The binder covers one face of a small RNA-binding domain, where the edge of a β-sheet meets a helix and a few connecting loops. The surface is mixed: greasy side chains sit among acidic and basic ones, with a glycine- and serine-rich stretch at one end and glutamines along the helix. The target is the double-stranded RNA-binding domain of Ribonuclease 3 from Dehalococcoides mccartyi, an enzyme family that cuts double-stranded RNA. The binder is a nanobody, numbered sequentially along the chain shown. Structures and rankings alike come from computation, not from experiments.

Target sequence: DYKSRLQELIQAQLQLTPRYRITNFSGPEHNRLFIAEVYAEDRVFAEGSGRSKKEAETNAAKVALQQFEN

Starting nanobody: QVQLQESGGGLVQAGGSLRLSCAASGITISLAIAAWYRQTPGKQRERIAIITTDGMTEYVDSVKGRFTISRDDAKNTMYLQMNSLIPEDTAVYYCNLRGTLRGKLENFWGRGTQVTVSS

Backbone model:
């Protein structure tokens, strides 16, 4: 999946392990939008969103992968 | 270099409509979280609408049902359709993209476009 693929890439290229955090959420309880960042140390690689924390994190990883894959 | 250019602002009577455009270059808009902000003098800039990379949208209560954010990926442009305008909507409107460039999340802003709603 995207998280595992990103971890392999970042570990291989930067010798870092990516971490995730929810930076914002909004909307009504039945349709809440979550925003997540994927980062390592002081570098934020990407941001993603979704209807759950897991979905937002997965989408953040997807966006980050697009910037690292040539 | 990333550039964002708003257009479509102006003077409109209450009850009227405007469509704002934000043309992006140097970054693919569909790979970024896009938003419209507005600001009145003396107040903090407020995010009023957001559209995610997968197309989810969210609005602040004051514009919900009247404003619609959208994007056209082929033109690399996002829009804000503003209906049933009221004087309280008077503000400078800014487009914002939060996207990854060269492996780092960055925040990009347009210069803004004035919207003035007269009673």
């Amino acid at each position: 999946d995207y998280k595992s693929r990103l971890q392999e890439l970042i570990q291989a290229q930067l010798q870092l392990t990516p971490r995730y955090r929810i930076t914002n959420f909004s909307g009504p309880e039945h349709n809440r939008l979550f925003i997540a960042e994927v980062y390592a140390e002081d570098r934020v690689f990407a941001e993603g969103s979704g209807r759950s924390k897991k979905e937002a994190e997965t989408n953040a990883a997807k966006v980050a992968l697009q910037q690292f894959e040539n | 270099q990333v550039q964002l250019q708003e257009s479509g602002g102006g003077l409109v009577q209450a009850g009227g409509s405007l469509r704002l455009s934000c043309a992006a270059s140097g970054i693919t808009i569909s790979l970024a979280i896009a938003a419209w902000y507005r600001q009145t003098p003396g107040k903090q800039r407020e995010r009023i609408a957001i559209i995610t990379t997968d197309g989810m949208t969210e609005y602040v209560d004051s514009v919900k049902g009247r404003f619609t954010i959208s994007r056209d990926d082929a033109k690399n442009t996002m829009y804000l359709q503003m209906n049933s305008l009221i004087p309280e909507d008077t503000a400078v409107y800014y487009c914002n993209l939060r996207g990854t460039l060269r492996g780092k999340l960055e925040n990009f802003w347009g210069r803004g476009t004035q919207v003035t709603v007269s009673s």

On the target, strand residues Ile35, Glu37 and Arg43 to Gly50 form the middle of this surface. Helix residues Asn59, Val63, Gln66 and Gln67 flank it on one side, and loop residues including Phe25, Ser26 and Leu33 on another. The nanobody's three binding loops supply the edited positions: 31 and 33 in CDR1, 50 to 58 in CDR2, and 98 to 105 in CDR3. The starting design, the first current lead, had no predicted placement that could be trusted, so its contacts cannot be read.

The first variant, M56L/T100R, ranked worse than the current lead. It exchanged one greasy side chain for another in CDR2 and put a long, positive arginine in place of a small threonine in CDR3. Neither design had a trustworthy placement, so contacts cannot explain the result. The starting design remained the lead.

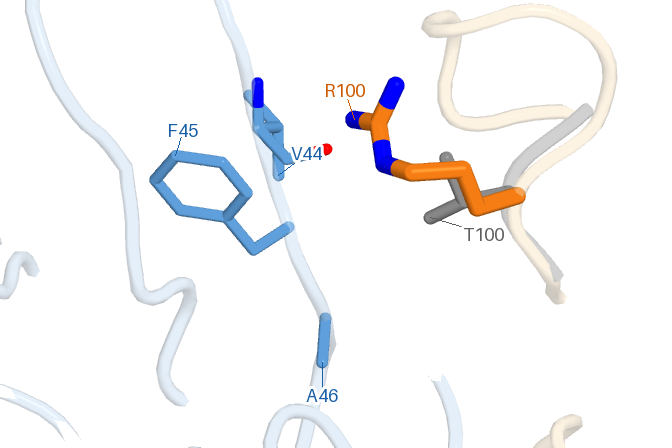
Close-up of T100R, with the old binder laid onto the new pose: old side chain gray, new one orange, and target residues Val44, Phe45 and Ala46 blue. These views use one predicted model apiece and draw its polar contacts as dashes; some don't hold up in repeat predictions, and the text doesn't count them.

L31Y/T100Y/L105F, made from that same lead, ranked worse too. All three edits brought in aromatic rings, one in CDR1 and two in CDR3. With no reliable placement before or after, the drop cannot be pinned on any of them, and none was carried forward.

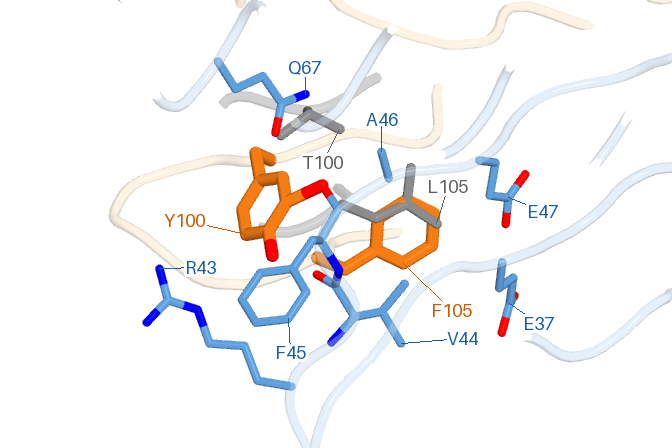
Close-up of T100Y and L105F, with target residues Glu37, Arg43, Val44, Phe45, Ala46, Glu47 and Gln67.

Next came T52Q/E58Q/G103E, and again the variant ranked worse. In CDR2 it lengthened a polar side chain and removed a negative charge; in CDR3 it gave a bare glycine an acidic side chain. The models offered no dependable contacts to account for this, and the starting design stayed in the lead.

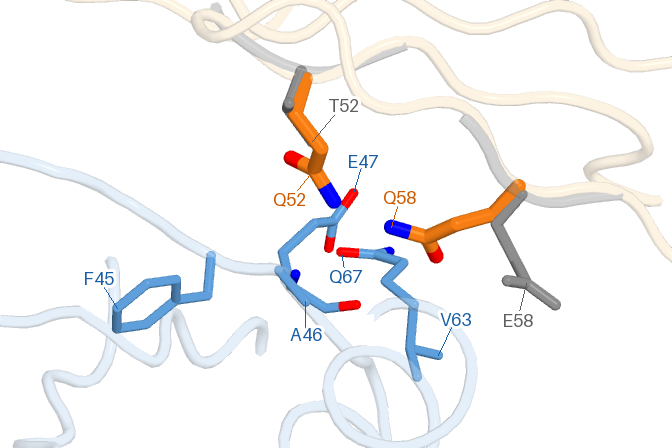
Close-up of T52Q and E58Q, with the old binder laid onto the new pose and target residues Phe45, Ala46, Glu47, Val63 and Gln67.

With I33N/I50T/D54G, the ranking was worse than the lead's. Two greasy isoleucines became polar, and Asp54 lost its side chain and charge. The placement was still too uncertain to say which change mattered, and the lead did not move.

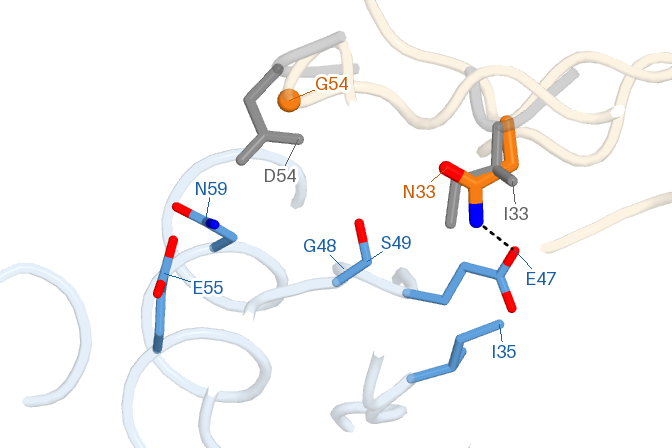
Close-up of I33N and D54G, with target residues Ile35, Glu47, Gly48, Ser49, Glu55 and Asn59.

R98S/L101K/R102S also ranked worse than the starting design. It removed two positive charges from CDR3 and added one at position 101. Basic side chains could plausibly suit the acidic Glu37 and Glu47 of the target, but without a reliable placement that is only a possibility. The lead was unchanged.

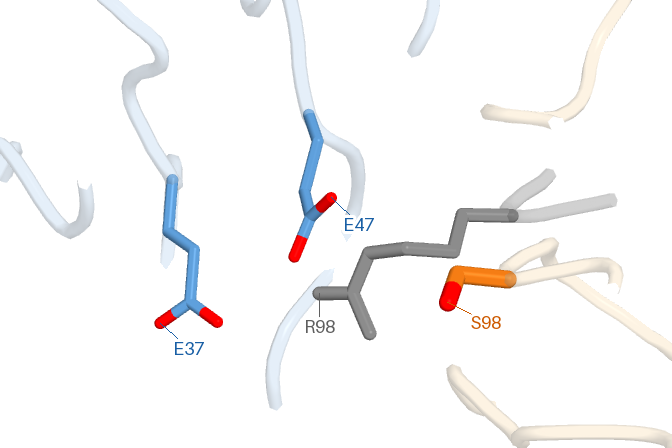
Close-up of R98S, with target residues Glu37 and Glu47.

The CDR2 pair I50Y/D54E ranked better and became the current lead. This model could be read. Tyr50 hydrogen-bonded to Ser26 and rested against Leu33, while Glu54 hydrogen-bonded to Ser49 and to its backbone and lay against Ser49 and Asn59. Glutamate keeps aspartate's charge on a longer side chain, which may have helped it reach this polar patch. The two edits came together, so neither can be credited alone.

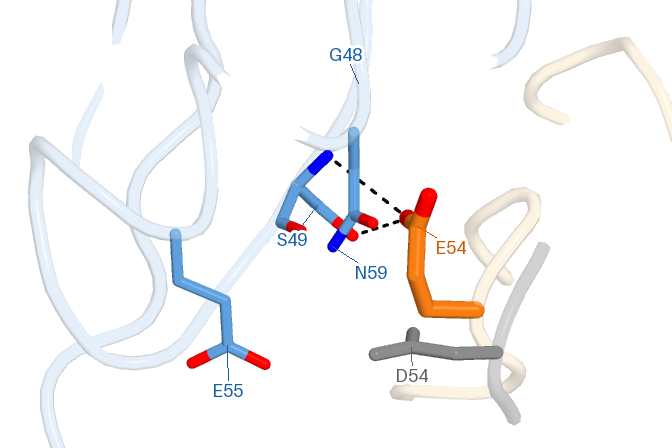
Close-up of D54E, with target residues Gly48, Ser49, Glu55 and Asn59.

L31Y, made alone on that lead, ranked better and was carried forward. Leu31 had only grazed Val63, Gln66 and Gln67 on the target's helix; Tyr31 settled firmly against Gln67. The larger aromatic side chain probably covers more of the helix. The gain came despite the loss of Tyr50's hydrogen bond to Ser26 and of Leu105's contact with Glu37.

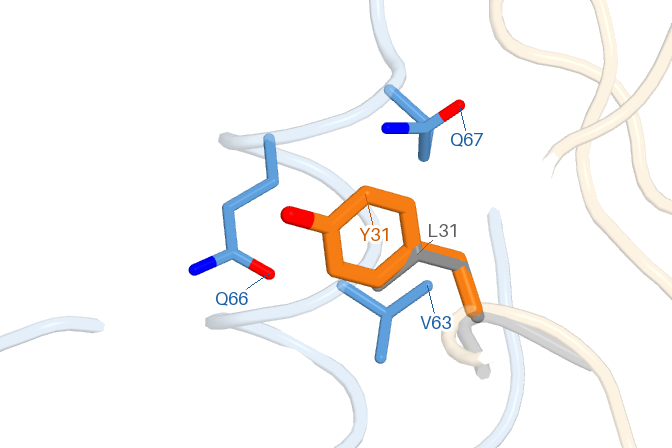
Close-up of L31Y, with target residues Val63, Gln66 and Gln67.

I33L, another single edit, ranked far worse. Ile33 had lain against Ile35 and Glu47, whereas Leu33 kept only Glu47. Elsewhere, Tyr31 came off Gln67, Thr52 came off the target's Leu33, and Glu58 lost a hydrogen bond to Ser26, although Leu105 regained Glu37. Leucine is as greasy as isoleucine but differently branched, so shape seems to matter here. The lead kept Ile33.

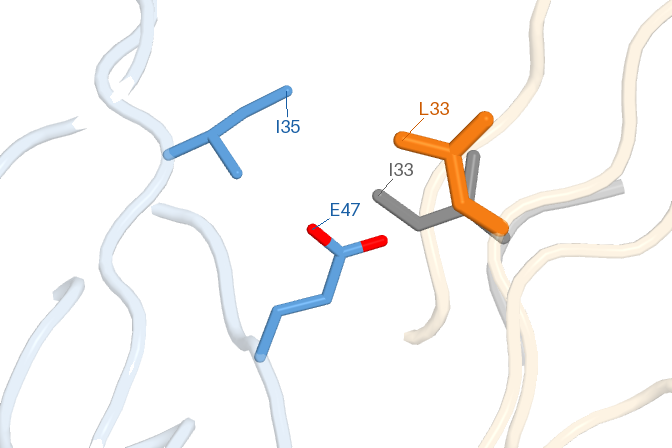
Close-up of I33L, with target residues Ile35 and Glu47.

M56Y/T100M/L105M ranked far worse, and its placement could no longer be trusted. In the lead, Met56 nestled against Leu33, Ser49, Gly50 and Arg51. Thr100's side chain hydrogen-bonded to the backbone of Phe45 and touched Gln67. Leu105 paired backbone to backbone with Val44 and lay against Val44, Ala46 and Glu47. The bulkier side chains at 56 and 100 may have crowded these spots, but the three edits cannot be separated. The lead stood.

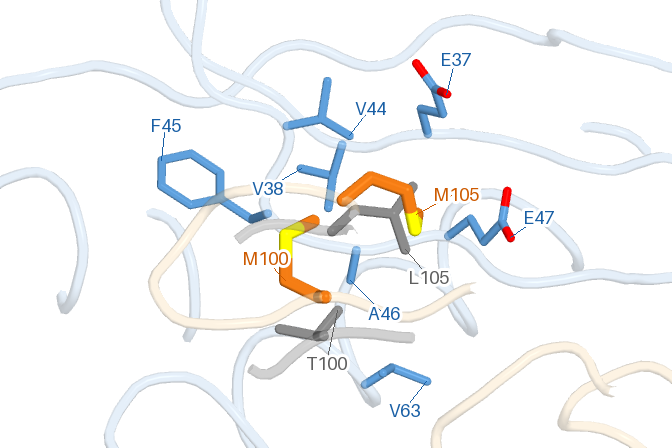
Close-up of T100M and L105M, with the variant laid onto the earlier design's pose and target residues Glu37, Val38, Val44, Phe45, Ala46, Glu47 and Val63.

E58Q/G103Y ranked worse than the lead. Glu58 had hydrogen-bonded to Ser26 and touched Leu33; Gln58 kept only Leu33. Gly103 had used its backbone to bond Arg43 and the backbone of Gln67. Tyr103 instead bonded and packed at Gln67, and also touched Phe68. Arg102 and Lys104 gained contacts with Gln67 and Arg43 respectively, but Tyr31 gave up its place against Gln67. One bulky aromatic may have displaced another at the helix, though the pair leaves this open. Neither edit was kept.

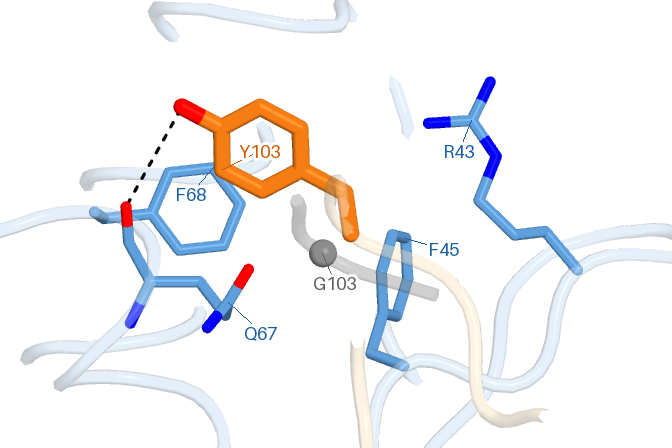
Close-up of G103Y, with target residues Arg43, Phe45, Gln67 and Phe68.

I33F/E58N/L105I ranked far worse, with no dependable placement. The lead's Ile33 had sat against Ile35 and Glu47, Glu58 had bonded to Ser26 and touched Leu33, and Leu105 had paired with Val44 while covering Ala46 and Glu47. Phenylalanine is much larger than isoleucine and may not fit at 33, but the other two edits could equally be to blame. The lead was retained.

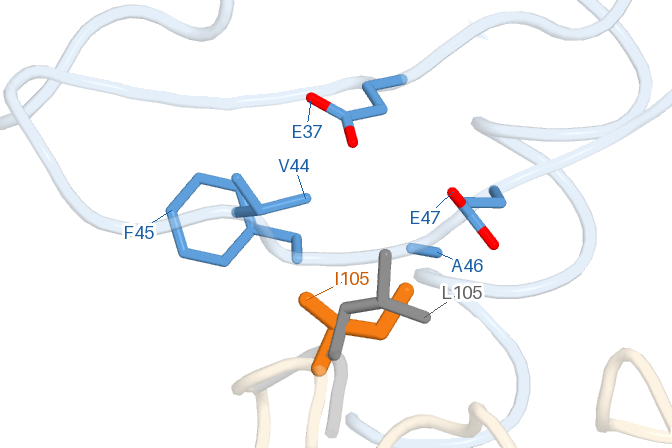
Close-up of L105I, with target residues Glu37, Val44, Phe45, Ala46 and Glu47.

T52G/T100I/R102K ranked far worse as well, again without a reliable placement. Thr52 had touched Leu33 and Ser49 and hydrogen-bonded to Ser49, Thr100 had bonded to the backbone of Phe45, and Arg102's backbone had bonded to Arg43. Glycine has no side chain with which to replace Thr52's contacts, which is one likely cost among three inseparable edits. The lead held its place.

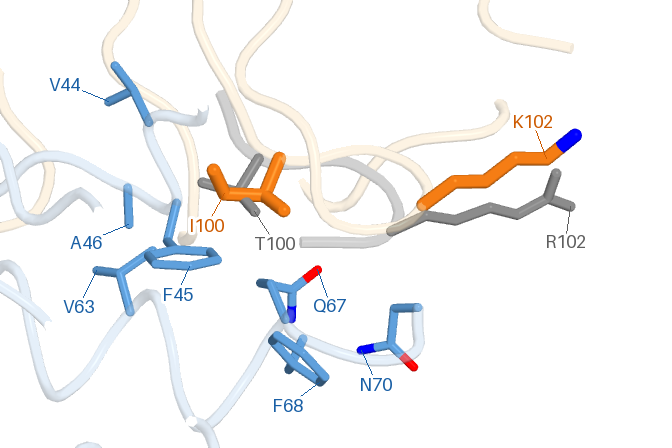
Close-up of T100I and R102K, with the variant laid onto the earlier design's pose and target residues Val44, Phe45, Ala46, Val63, Gln67, Phe68 and Asn70.

R98H/T100V/G103Y, all in CDR3, ranked better and became the new lead. Arg98's salt bridges to Glu37 and Glu47 disappeared, leaving His98 with a faint touch on Glu47. Val100 gave up threonine's hydrogen bond but lay against Val44 and Phe45. Tyr103 now rested on Arg43 and Phe45 and paired backbone to backbone with Val44. Tyr31 also gained a hydrogen bond to Asn70, and Tyr50 regained Ser26, while Ile33 and Thr52 each lost a contact and Glu58 lost its bond to Ser26. Greasy and aromatic side chains plausibly suit the Val44–Phe45 stretch, but the gain belongs to the trio.

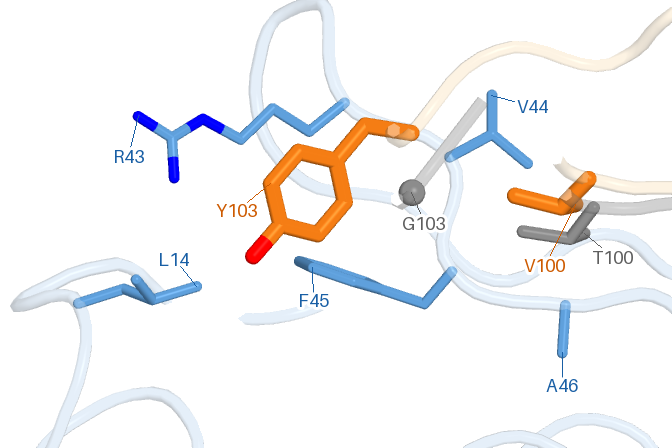
Close-up of T100V and G103Y, with the old binder laid onto the new pose and target residues Leu14, Arg43, Val44, Phe45 and Ala46.

E54Y/Y103I/K104R ranked far worse than this lead, and its placement was unreliable. Glu54 had bonded to Ser49 and its backbone while lying against Gly48, Ser49 and Asn59; Tyr103 had covered Arg43 and Phe45; Lys104 had scarcely reached Val44. The variant lost both the carboxylate at 54 and the aromatic ring at 103, and either loss could have hurt. None of its edits was adopted.

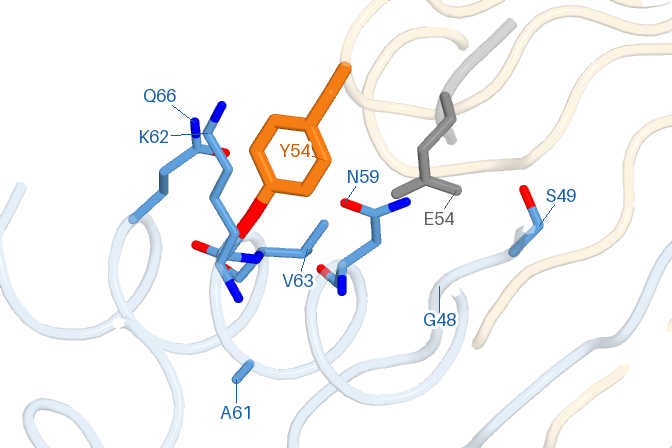
Close-up of E54Y, with target residues Gly48, Ser49, Asn59, Ala61, Lys62, Val63 and Gln66.

E58Q/Y103F ranked better and took over as the lead. Gln58 kept the contact with Leu33, and Phe103 kept everything Tyr103 had made with Arg43, Val44 and Phe45. Elsewhere, Ile33 reached Phe25, and the framework residue Arg47 hydrogen-bonded to Phe25's backbone and lay against its side chain. Tyr50's bond to Ser26 and Leu105's contact with Glu37 were lost. The tyrosine hydroxyl had made no listed hydrogen bond, so removing it probably cost little; the contacts do not show which edit brought the gain.

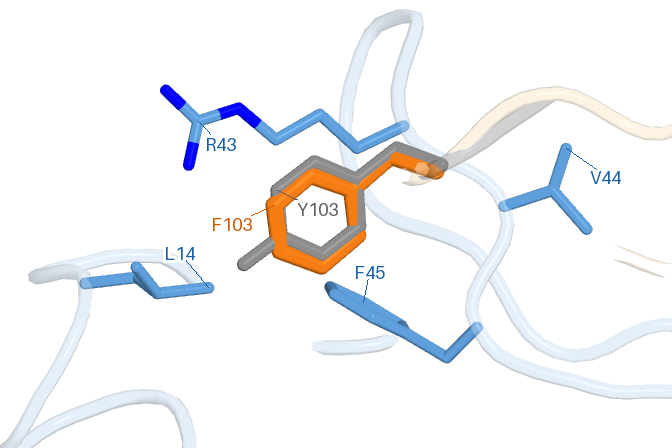
Close-up of Y103F, with target residues Leu14, Arg43, Val44 and Phe45.

F103E, a single edit, ranked far worse, and the trusted placement was gone. Phe103 had rested on Arg43 and Phe45 and paired with Val44's backbone. Glutamate might have been expected to attract Arg43, but a charged side chain is probably a poor substitute for a ring beside Phe45. Phe103 stayed in the lead.

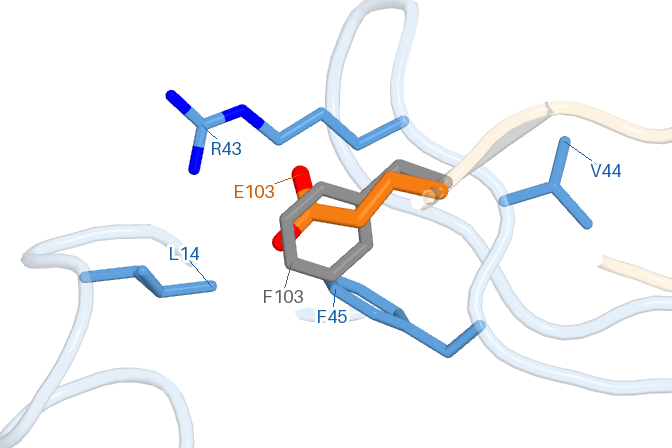
Close-up of F103E, with the variant laid onto the earlier design's pose and target residues Leu14, Arg43, Val44 and Phe45.

K104R ranked level with the lead. Lysine and arginine are both long and positively charged, and each made only a marginal contact with Val44, so the position appears to contribute little. The lead kept Lys104.

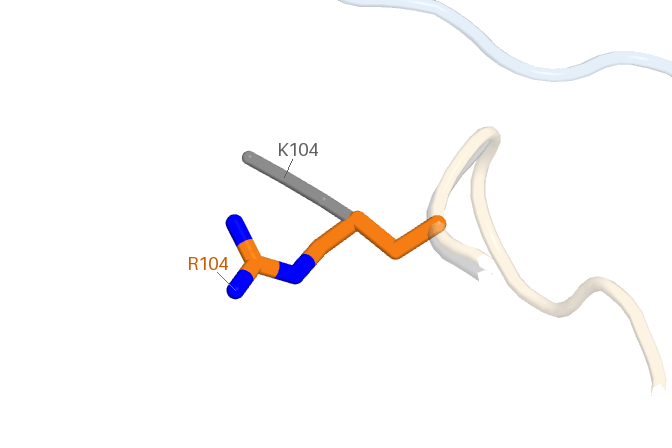
Close-up of K104R, with no target residue close enough to be drawn.

Y31D/I33V/Y50F ranked far worse. Tyr31 had covered Val63, Gln66 and Gln67, while Asp31 just brushed Gln67. Val33 had only light contact with Ile35 and Glu47 and no longer reached Phe25. Phe50 moved from Phe25 and Leu33 to Ser26. Arg47 also lost Phe25, and Met56 lost Ser49. Small, charged aspartate probably cannot cover the helix as tyrosine did, but the three edits share the blame. The lead was left as it stood.

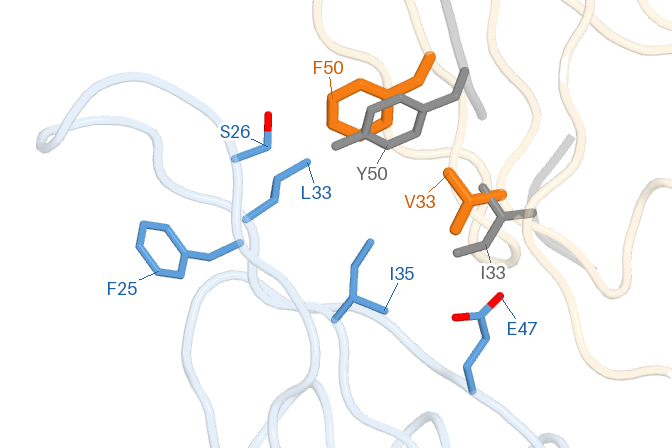
Close-up of I33V and Y50F, with target residues Phe25, Ser26, Leu33, Ile35 and Glu47.

The best design overall was therefore the E58Q/Y103F variant, which ranked far better than the start. It carries L31Y, I50Y, D54E, E58Q, R98H, T100V and G103F.

Final nanobody: QVQLQESGGGLVQAGGSLRLSCAASGITISYAIAAWYRQTPGKQRERIAYITTEGMTQYVDSVKGRFTISRDDAKNTMYLQMNSLIPEDTAVYYCNLHGVLRFKLENFWGRGTQVTVSS

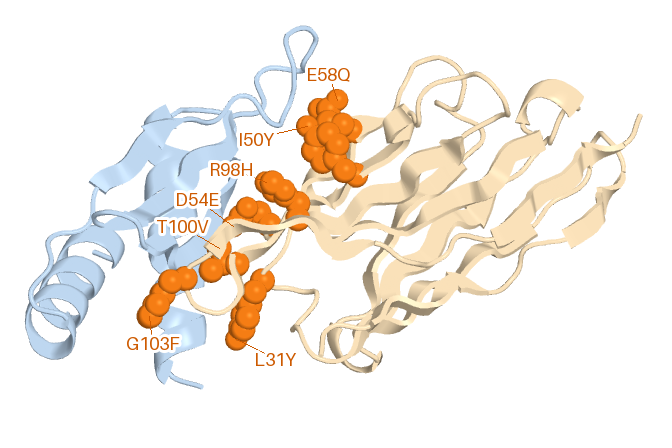
The whole final complex, with the target pale blue, the binder pale orange, and the side chains that differ from the start shown as orange spheres.

For this target, the predictions favor a broad aromatic at 31 to cover the helix at Val63, Gln66 and Gln67; tyrosine there has the support of a single-edit gain. They favor isoleucine at 33, near Phe25 and Ile35. Leucine alone ranked far worse, and asparagine, phenylalanine and valine appeared only in groups that fell behind.

In CDR2, tyrosine at 50 and glutamate at 54 arrived together, the first facing Phe25 and Leu33, the second bonding at Ser49. Thr52 and Met56 are best left alone on present evidence, though their replacements were never tested singly. At 58, glutamine and glutamate both reached Leu33, so the choice remains open.

In CDR3, an aromatic at 103 suits Arg43 and Phe45, and a glutamate there is the clearest thing to avoid. Valine at 100 fits the greasy Val44–Phe45 stretch; the larger side chains tried there all sat in groups that ranked lower. Leu105, beside Val44 and Glu47, is worth keeping, with the same caution about grouped edits. Histidine at 98 can hydrogen-bond to Glu47 in the final model, but its own share of the gain is unknown. Position 104 tolerates either lysine or arginine and is a poor place to look for improvement.